Mutations in a minibinder against a Vibrio N-acetyltransferase

The target was an N-acetyltransferase from Vibrio, possibly a single domain of the protein.

Target sequence: MQDKRVKGVYSSYFQFNNERTLSTDVKSELFSSEFEGCSVFIDNTRKYDNQIIIHGVCTIGDLESHLGLYKHDFSPEISIEPQAITNELKAWLSSSEFVPAYEHEFLELRAVNYVAHEEVSEEVTVERWTHDNVDAFLTLLKTSGLECSDEIWDKKRSFYCTDTFRCYVAKINGEPCAWATSFV

Starting binder sequence: MKKKKPVVAPEEDEDGNKYVVIVLVDEDKKTAKIVLVIDDDAVVFVDPKKIGELYGEEVVKVLEKFR

Backbone model:
């Protein structure tokens, strides 16, 4: 049950991140598809936005067909949910060029489950910035080493500091020093 | 290490929307990082192993309070 909500949020956020990236102004060519038990993400303009997510039972033949859609330089990451792991799938992965990398677990968190009693400190504040602050938000991002041309920013700024992509800023003595984002 | 302290604080934006923020404060360096923001009206999914790698195990213990 909860994993269906994770799948939905992950897929929407994947597409959003693919489009809002500040690393390029090349228009997104993301193709996404679902077939029984699997989600597929292909974008030949984004080297790292190529993925196959295995949620449930799917056939090796369907996997091989979809794997064939990826260009060599854009090979996908394959993510497998634990309930989808089978001996057949393990055997197929062993015979292929894929290697295990890492495991993920997702916790479901709700603010209502914990009553926060602390303040960060009198020196540290946190606030949500709105689109009126969006250009200042880019300035803050650049303090972390981000390089982003004016041309890219002109195309991407509309994604930031919105109702759906909320941007939070921590300040020390009134000076912005850290940020976080939330996709809703 | 022991000078980095996770703090959990309630906050509210200008429109009155409430959220909870988890901040990791380093008093020696006078820096802070926002680990996570949990909007009151949202459900947040996180990978605690990734959080532990980025921010340390004390933060992971804090996340358990929101389950």
């Amino acid at each position: 049950m909860q994993d269906k909500r994770v799948k939905g949020v992950y897929s929407s956020y994947f597409q959003f991140n693919n489009e809002r990236t500040l690393s390029t102004d090349v228009k997104s060519e993301l193709f996404s598809s679902e077939f029984e038990g699997c989600s597929v993400f292909i974008d030949n303009t984004r080297k790292y936005d190529n993925q196959i997510i295995i949620h449930g039972v799917c056939t090796i033949g369907d996997l091989e067909s979809h794997l064939g859609l990826y260009k060599h330089d854009f090979s996908p990451e394959i993510s497998i949910e634990p309930q989808a792991i089978t001996n057949e799938l393990k055997a197929w992965l062993s015979s292929s060029e894929f290697v295990p990398a890492y495991e993920h677990e997702f916790l479901e968190l709700r603010a209502v489950n914990y009553v926060a009693h602390e303040e960060v400190s009198e020196e540290v504040t946190v606030e949500r910035w709105t689109h009126d602050n969006v250009d200042a938000f880019l300035t803050l991002l650049k303090t972390s080493g981000l390089e982003c041309s004016d041309e890219i920013w002109d195309k991407k700024r509309s994604f930031y500091c919105t109702d759906t992509f909320r941007c939070y800023v921590a300040k020390i003595n009134g000076e912005p020093c850290a940020w976080a984002t939330s996709f809703v | 290490m022991k000078k980095k302290k996770p703090v959990v604080a309630p906050e509210e934006d200008e429109d009155g929307n409430k959220y909870v923020v988890i901040v990791l404060v380093d008093e020696d360096k006078k820096t802070a990082k926002i680990v996570l923001v949990i909007d009151d009206d949202a459900v947040v999914f996180v990978d605690p192993k990734k959080i532990g790698e980025l921010y340390g195990e004390e933060v992971v213990k804090v996340l358990e309070k929101f389950r």

No binding was measured here, and every structure and outcome is a computed prediction.

Mutant Y19K/F66L was predicted to behave as a severely compromised binder relative to the starting design. Tyr19, in the binder's second strand, had rested against target Tyr168. Phe66, in its second helix, had packed against target Leu109 and Tyr114, with backbone hydrogen bonds to Arg110 and Asn113. The mutant could not be placed reliably on the target. Losing aromatic rings at two separate patches was a plausible cause, and both mutations were dropped.

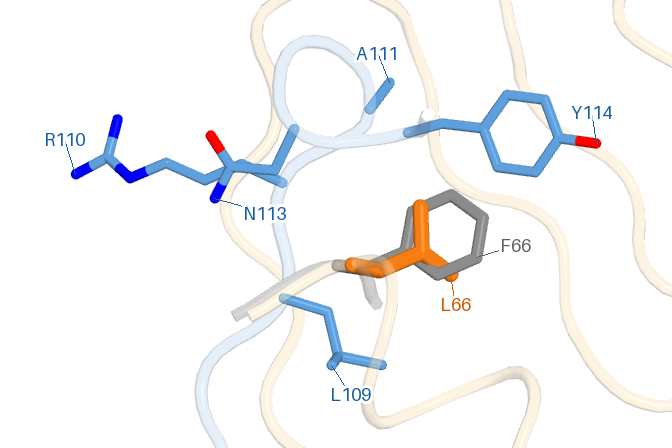
F66L beside target Leu109, Arg110, Asn113 and Tyr114, with the old side chain in gray, the new one in orange and target residues in blue. Only one of the repeated predictions is pictured each time, with dashes for its possible hydrogen bonds; the discussion ignores those that don't recur across predictions.

Against this target, V21E/K30E was modelled as a far worse binder than the starting design, with no dependable bound structure. Binder Val21, in the second strand, had packed on target Val126, and Lys30, in the third, had formed a salt bridge with target Glu123. The mutations presumably put one carboxylate against a nonpolar surface and another beside a like charge. Neither was kept.

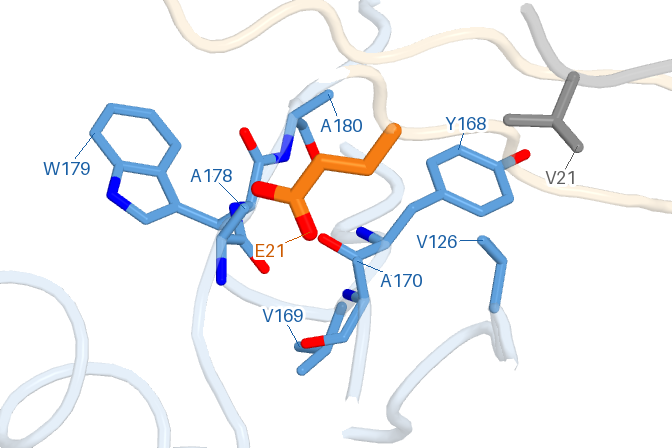
V21E near target Val126, Tyr168 and Trp179, with the mutant laid onto the earlier design's pose.

If E11R/D39I were made, binding would probably improve, according to the prediction. In the binder's first strand, Glu11 had only grazed target Val120 and Val126, whereas the longer Arg11 donated a hydrogen bond to the Val126 backbone. In the third strand, Ile39 gave up the salt bridge to target Arg166 and hydrogen bond to Tyr168 that Asp39 had made, leaving only light contact. Elsewhere, binder Asp15 paired with target Arg128 and Ala32 met Ile172, while the Lys30 salt bridge disappeared. Neither mutation could be credited alone, and both were carried forward in the best design so far.

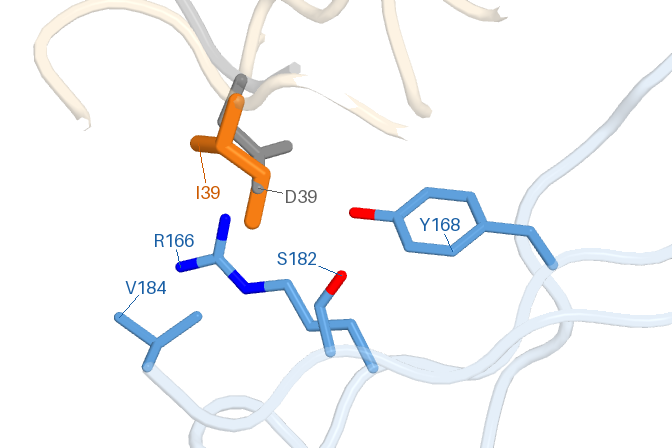
D39I among target Arg166, Tyr168, Ser182 and Val184.

The V44A/F66V mutations sharply compromised predicted affinity and left the binder's position uncertain. Val44, in the binder's fourth strand, had been hydrogen-bonded backbone to backbone with target Leu109. Alanine can make that bond but favors strands less than valine does, and a valine at 66 was probably too short to cover target Leu109 and Tyr114 as the ring had. The pair was discarded.

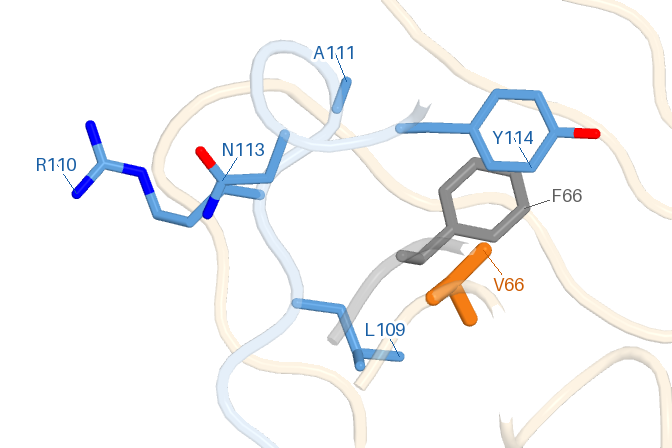
F66V next to target Leu109, Arg110, Asn113 and Tyr114.

The V46N/P48H mutant's predicted binding fell far below that of the best design so far, and no trustworthy complex emerged. Binder Val46 had paired its backbone with target Leu107 and packed on Leu109, while Pro48, in the first helix, had lain against Leu107. More polar side chains likely suited these leucines poorly, and asparagine may also have weakened the strand. The mutations were not retained.

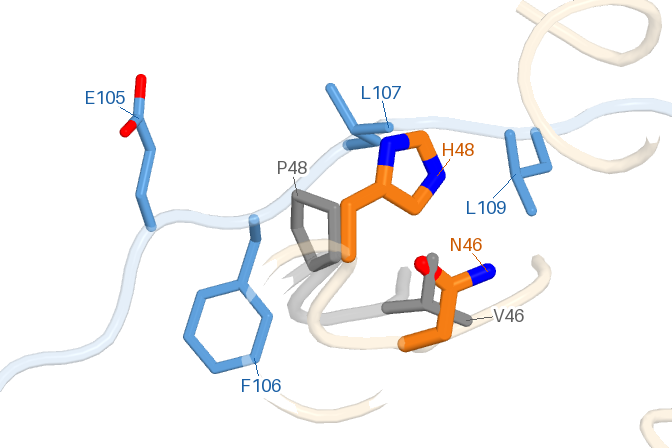
V46N/P48H by target Glu105, Phe106, Leu107 and Leu109, with the mutant superimposed on the earlier design's pose.

Mutant D13Q/V21A behaved as a compromised binder in the prediction and was set aside. Asp13, in the binder's first strand, had packed against target Arg128 and formed a salt bridge with it, but neutral Gln13 merely brushed it. Ala21 still packed on target Val126, although the hydrogen bond from binder Arg11 to that residue was lost. New contacts at binder positions 7 to 9 apparently did not compensate for the missing charge pair and smaller side chain.

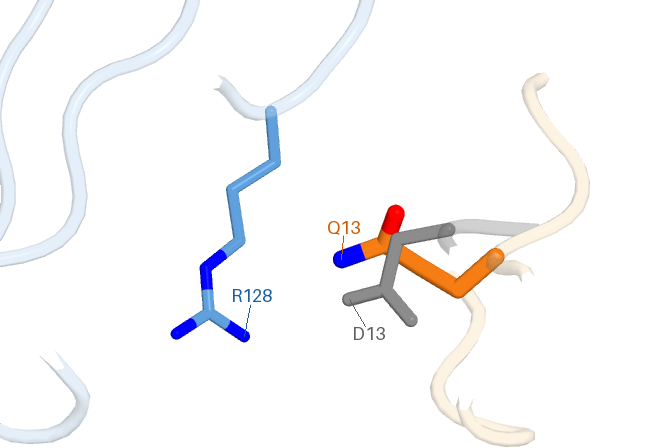
D13Q beside target Arg128.

L36R/R67A was predicted to be a far worse binder than the best design so far, with no reliable placement. Leu36, in the binder's third strand, had made only faint contact with target Leu109, so the arginine may have disturbed the binder's own packing or brought charge into a nonpolar area. The terminal Arg67 had packed on target Leu107, a contact alanine was probably too short to preserve. Both mutations were dropped.

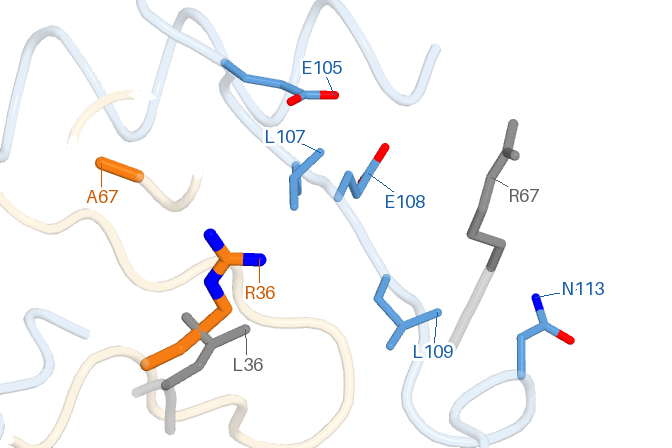
L36R/R67A near target Glu105, Leu107, Leu109 and Asn113.

If V44W/F66M were introduced, the models suggested, binding would be compromised. Binder Trp44 paired its backbone with target Leu107 instead of Leu109, suggesting that the strand had slipped. Met66 kept the backbone bond to target Arg110 and the packing on Tyr114, but lost Leu109 and Asn113. Binder Pro10 and Val20 gained contact with Tyr114, while Arg11 lost its bond to target Val126 and Asp15 its bridge to Arg128. The mutant was not taken further.

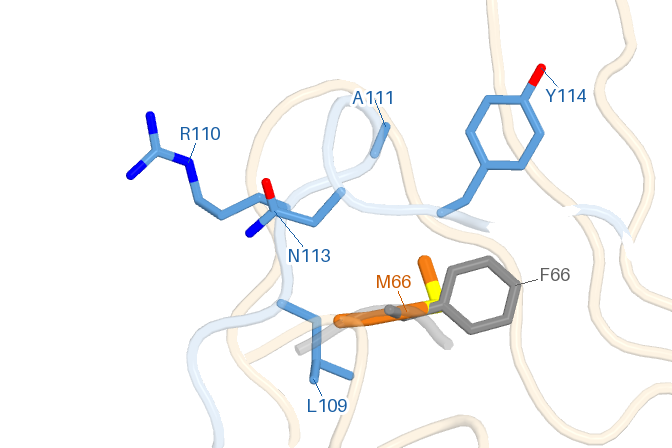
F66M alongside target Leu109, Arg110, Asn113 and Tyr114.

The K30V/F45Y mutations greatly reduced computed affinity, and the bound arrangement could not be established. Binder Lys30 by now only skimmed target Ile172, whereas Phe45, in the fourth strand, packed on target Phe106 and Glu108. Tyrosine's added hydroxyl may have been hard to accommodate there, but the contacts did not settle which mutation was responsible. Neither was kept.

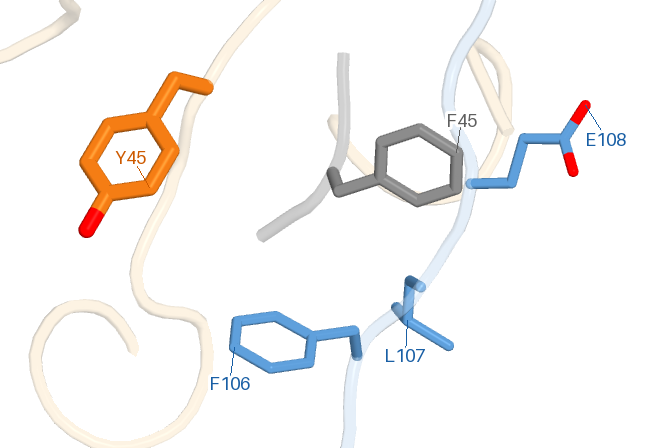
F45Y against target Phe106, Leu107 and Glu108, with the mutant overlaid on the earlier design's pose.

The E58V/F66L mutant's modelled binding underperformed the best design so far by a wide margin, without a credible complex, and it was discarded. Glu58, in the binder's second helix, had no stable contact with the target. Suspicion therefore fell on the loss of the Phe66 ring from target Leu109 and Tyr114, although valine is a poor helix former and could have contributed.

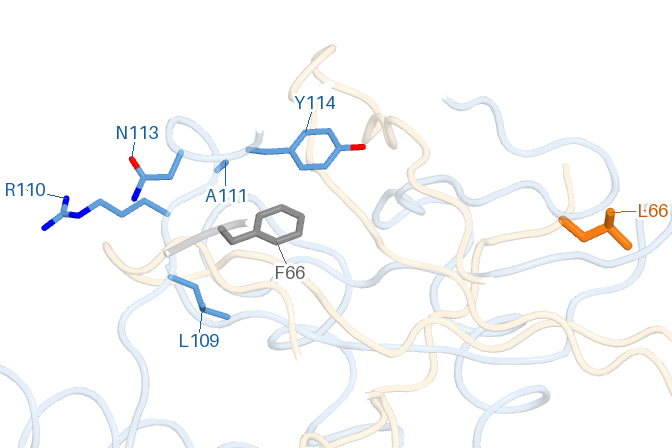
F66L near target Leu109, Arg110, Asn113 and Tyr114, with the mutant laid onto the earlier design's pose.

Mutant E27K/I39S behaved as an improved binder in the prediction. Glu27, in a binder loop, had sat close to target Glu123, and Lys27 removed that likely repulsion without forming a steady contact. Ser39, like isoleucine, only lightly touched the region around target Arg166 and Tyr168. The binder also shifted: its Val7 gained packing on target Glu118 and Val120, and Val8 left Tyr114 and paired its backbone with His117. In this pose, binder Phe66 packed on target Leu107, Leu109 and Asn113. Charge relief and repositioning may both have helped, and the two mutations were carried forward in the best design so far.

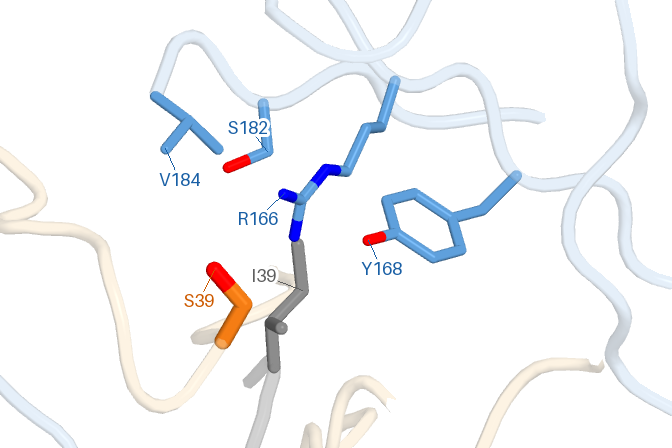
I39S among target Arg166, Tyr168, Ser182 and Val184.

Against the target, V8L/R67Q was computed to be a far worse binder than the best design so far. In the binder's first strand, Leu8 exchanged valine's packing and backbone bond at target His117 for contacts with Tyr114 and Glu119. Gln67 lay on target Leu107, without arginine's salt bridge to Glu105 or backbone bond to Arg110. A displaced strand and a missing charge pair could each have been costly, and both mutations were dropped.

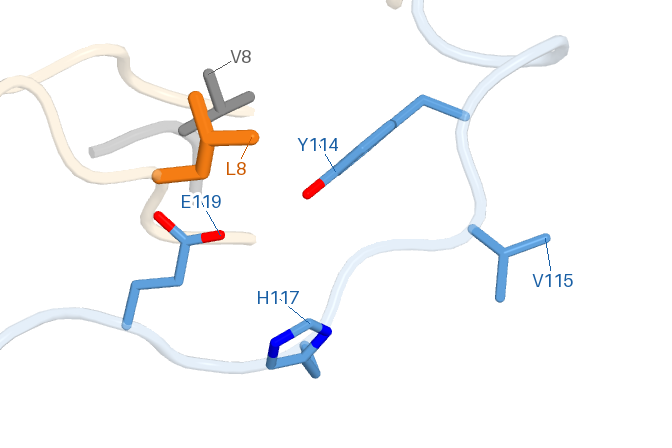
V8L beside target Tyr114, Val115, His117 and Glu119.

If K18I/F66E were made, binding would be expected to suffer badly, and no convincing complex was obtained. Lys18, in the binder's second strand, had packed along target Tyr114, which the shorter isoleucine might not reach. Glutamate at 66 probably placed a charge where the ring had covered target Leu107 and Leu109. The pair was not retained.

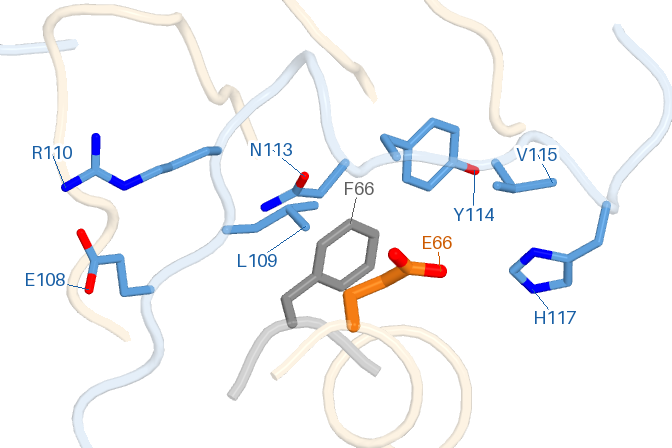
F66E near target Glu108, Leu109, Arg110, Asn113 and Tyr114.

The I34L/D47E mutations strongly compromised predicted affinity. Ile34, in the binder's third strand, had packed on target Tyr168 to Ala170 and Ala178 to Ala180, and Leu34 kept all of this while adding Val126. In a binder loop, Glu47 packed on target Tyr102, which Asp47 had only grazed. The contacts did not explain the loss, though leucine's different branching may have suited the strand less well. Neither mutation was kept.

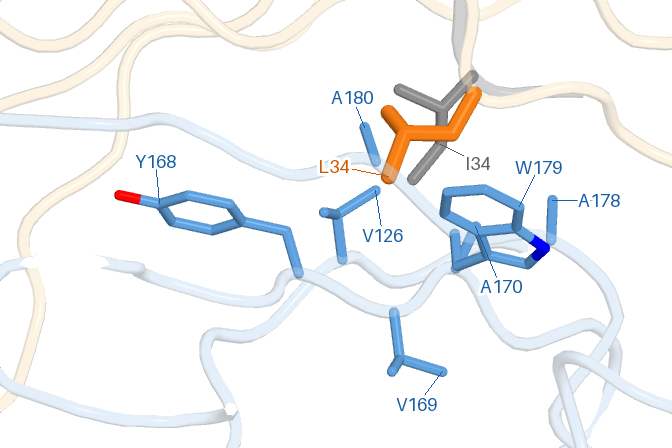
I34L against target Val126, Tyr168 to Ala170 and Ala178 to Ala180.

The K18F/F66M mutant's predicted binding lagged far behind the best design so far. Binder Phe18 left target Tyr114 and only brushed Ala111. Met66 packed on Tyr114 and made a backbone bond to Asn113, but gave up Leu107, Leu109 and the backbone pairing with Glu108. Binder Pro10 also lost target Val115 and Ala116. Flexible methionine seemed a poor substitute for the ring, and the mutant was set aside.

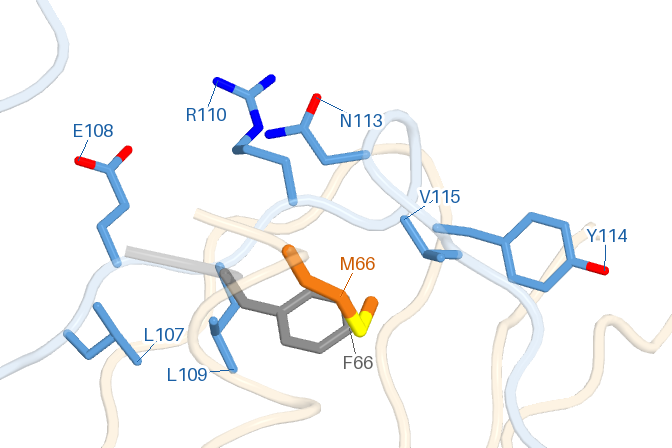
F66M by target Leu107, Leu109, Asn113 and Tyr114.

Mutant V43M/F66I behaved as a heavily compromised binder in the models and was discarded. In a binder loop, Met43 packed on target Arg5, where valine had packed on Phe106. Ile66 still met target Leu109 and Asn113 but lost Leu107 and the backbone bond to Glu108. The binder shifted, and its Val8 came away from target His117, suggesting that the disturbance spread across the interface.

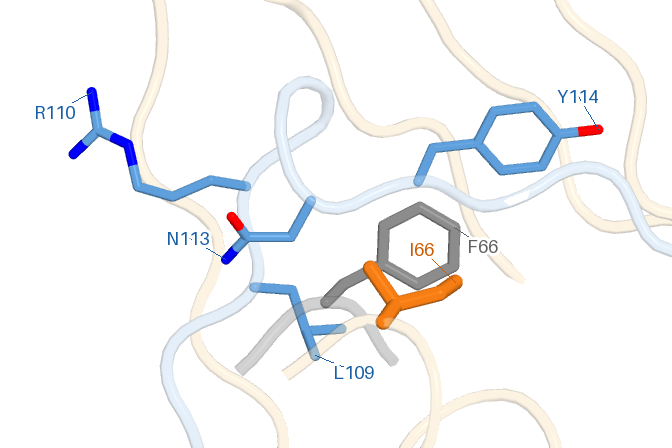
F66I near target Leu109, Arg110, Asn113 and Tyr114, with the previous binder laid onto the new pose.

The best design overall came from the E27K/I39S mutant and differed from the start by E11R/E27K/D39S. It was predicted to bind far better than the starting design, with a confidently modelled interface.

Final binder sequence: MKKKKPVVAPREDEDGNKYVVIVLVDKDKKTAKIVLVISDDAVVFVDPKKIGELYGEEVVKVLEKFR

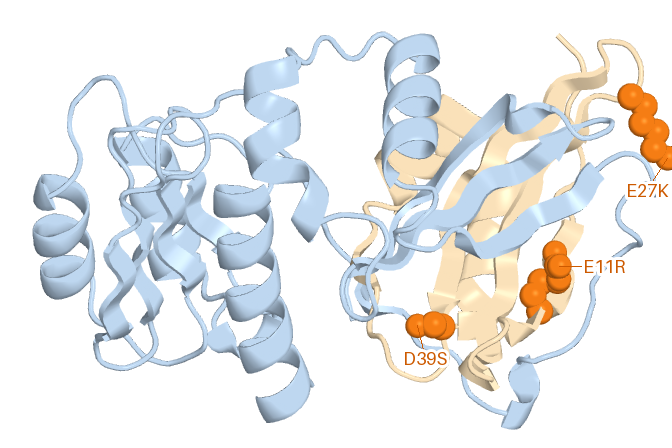
The final complex, with the target in pale blue, the binder in pale orange and the side chains that differ from the start as orange spheres.

For this target, the predictions favored backbone pairing supported by nonpolar packing. Binder Val44 and Val46 paired with target Leu107 and Glu105, Val8 paired with His117, and Phe45 packed on Val9, Tyr10 and Phe106. Phenylalanine was favored at binder position 66, over target Leu107 and Leu109: mutants with leucine, valine, isoleucine, methionine or glutamate all fared worse, although each carried a second mutation. Binder Tyr19, Val21 and Ile34 covered the patch around target Val126, Tyr168 and Trp179, where an aromatic ring and beta-branched side chains appeared to fit best.

Around that core, the predictions favored complementary charges, with binder Asp13 and Asp15 at target Arg128 and binder Arg67 at target Glu105. They also favored designs with Arg11 reaching the target Val126 backbone and no acid at position 27 near target Glu123, while position 39 did not need its original salt bridge. They argued against putting polar or charged groups on the nonpolar patches, resizing the valines that paired with the target's backbone, and assuming that a conservative substitution would be harmless.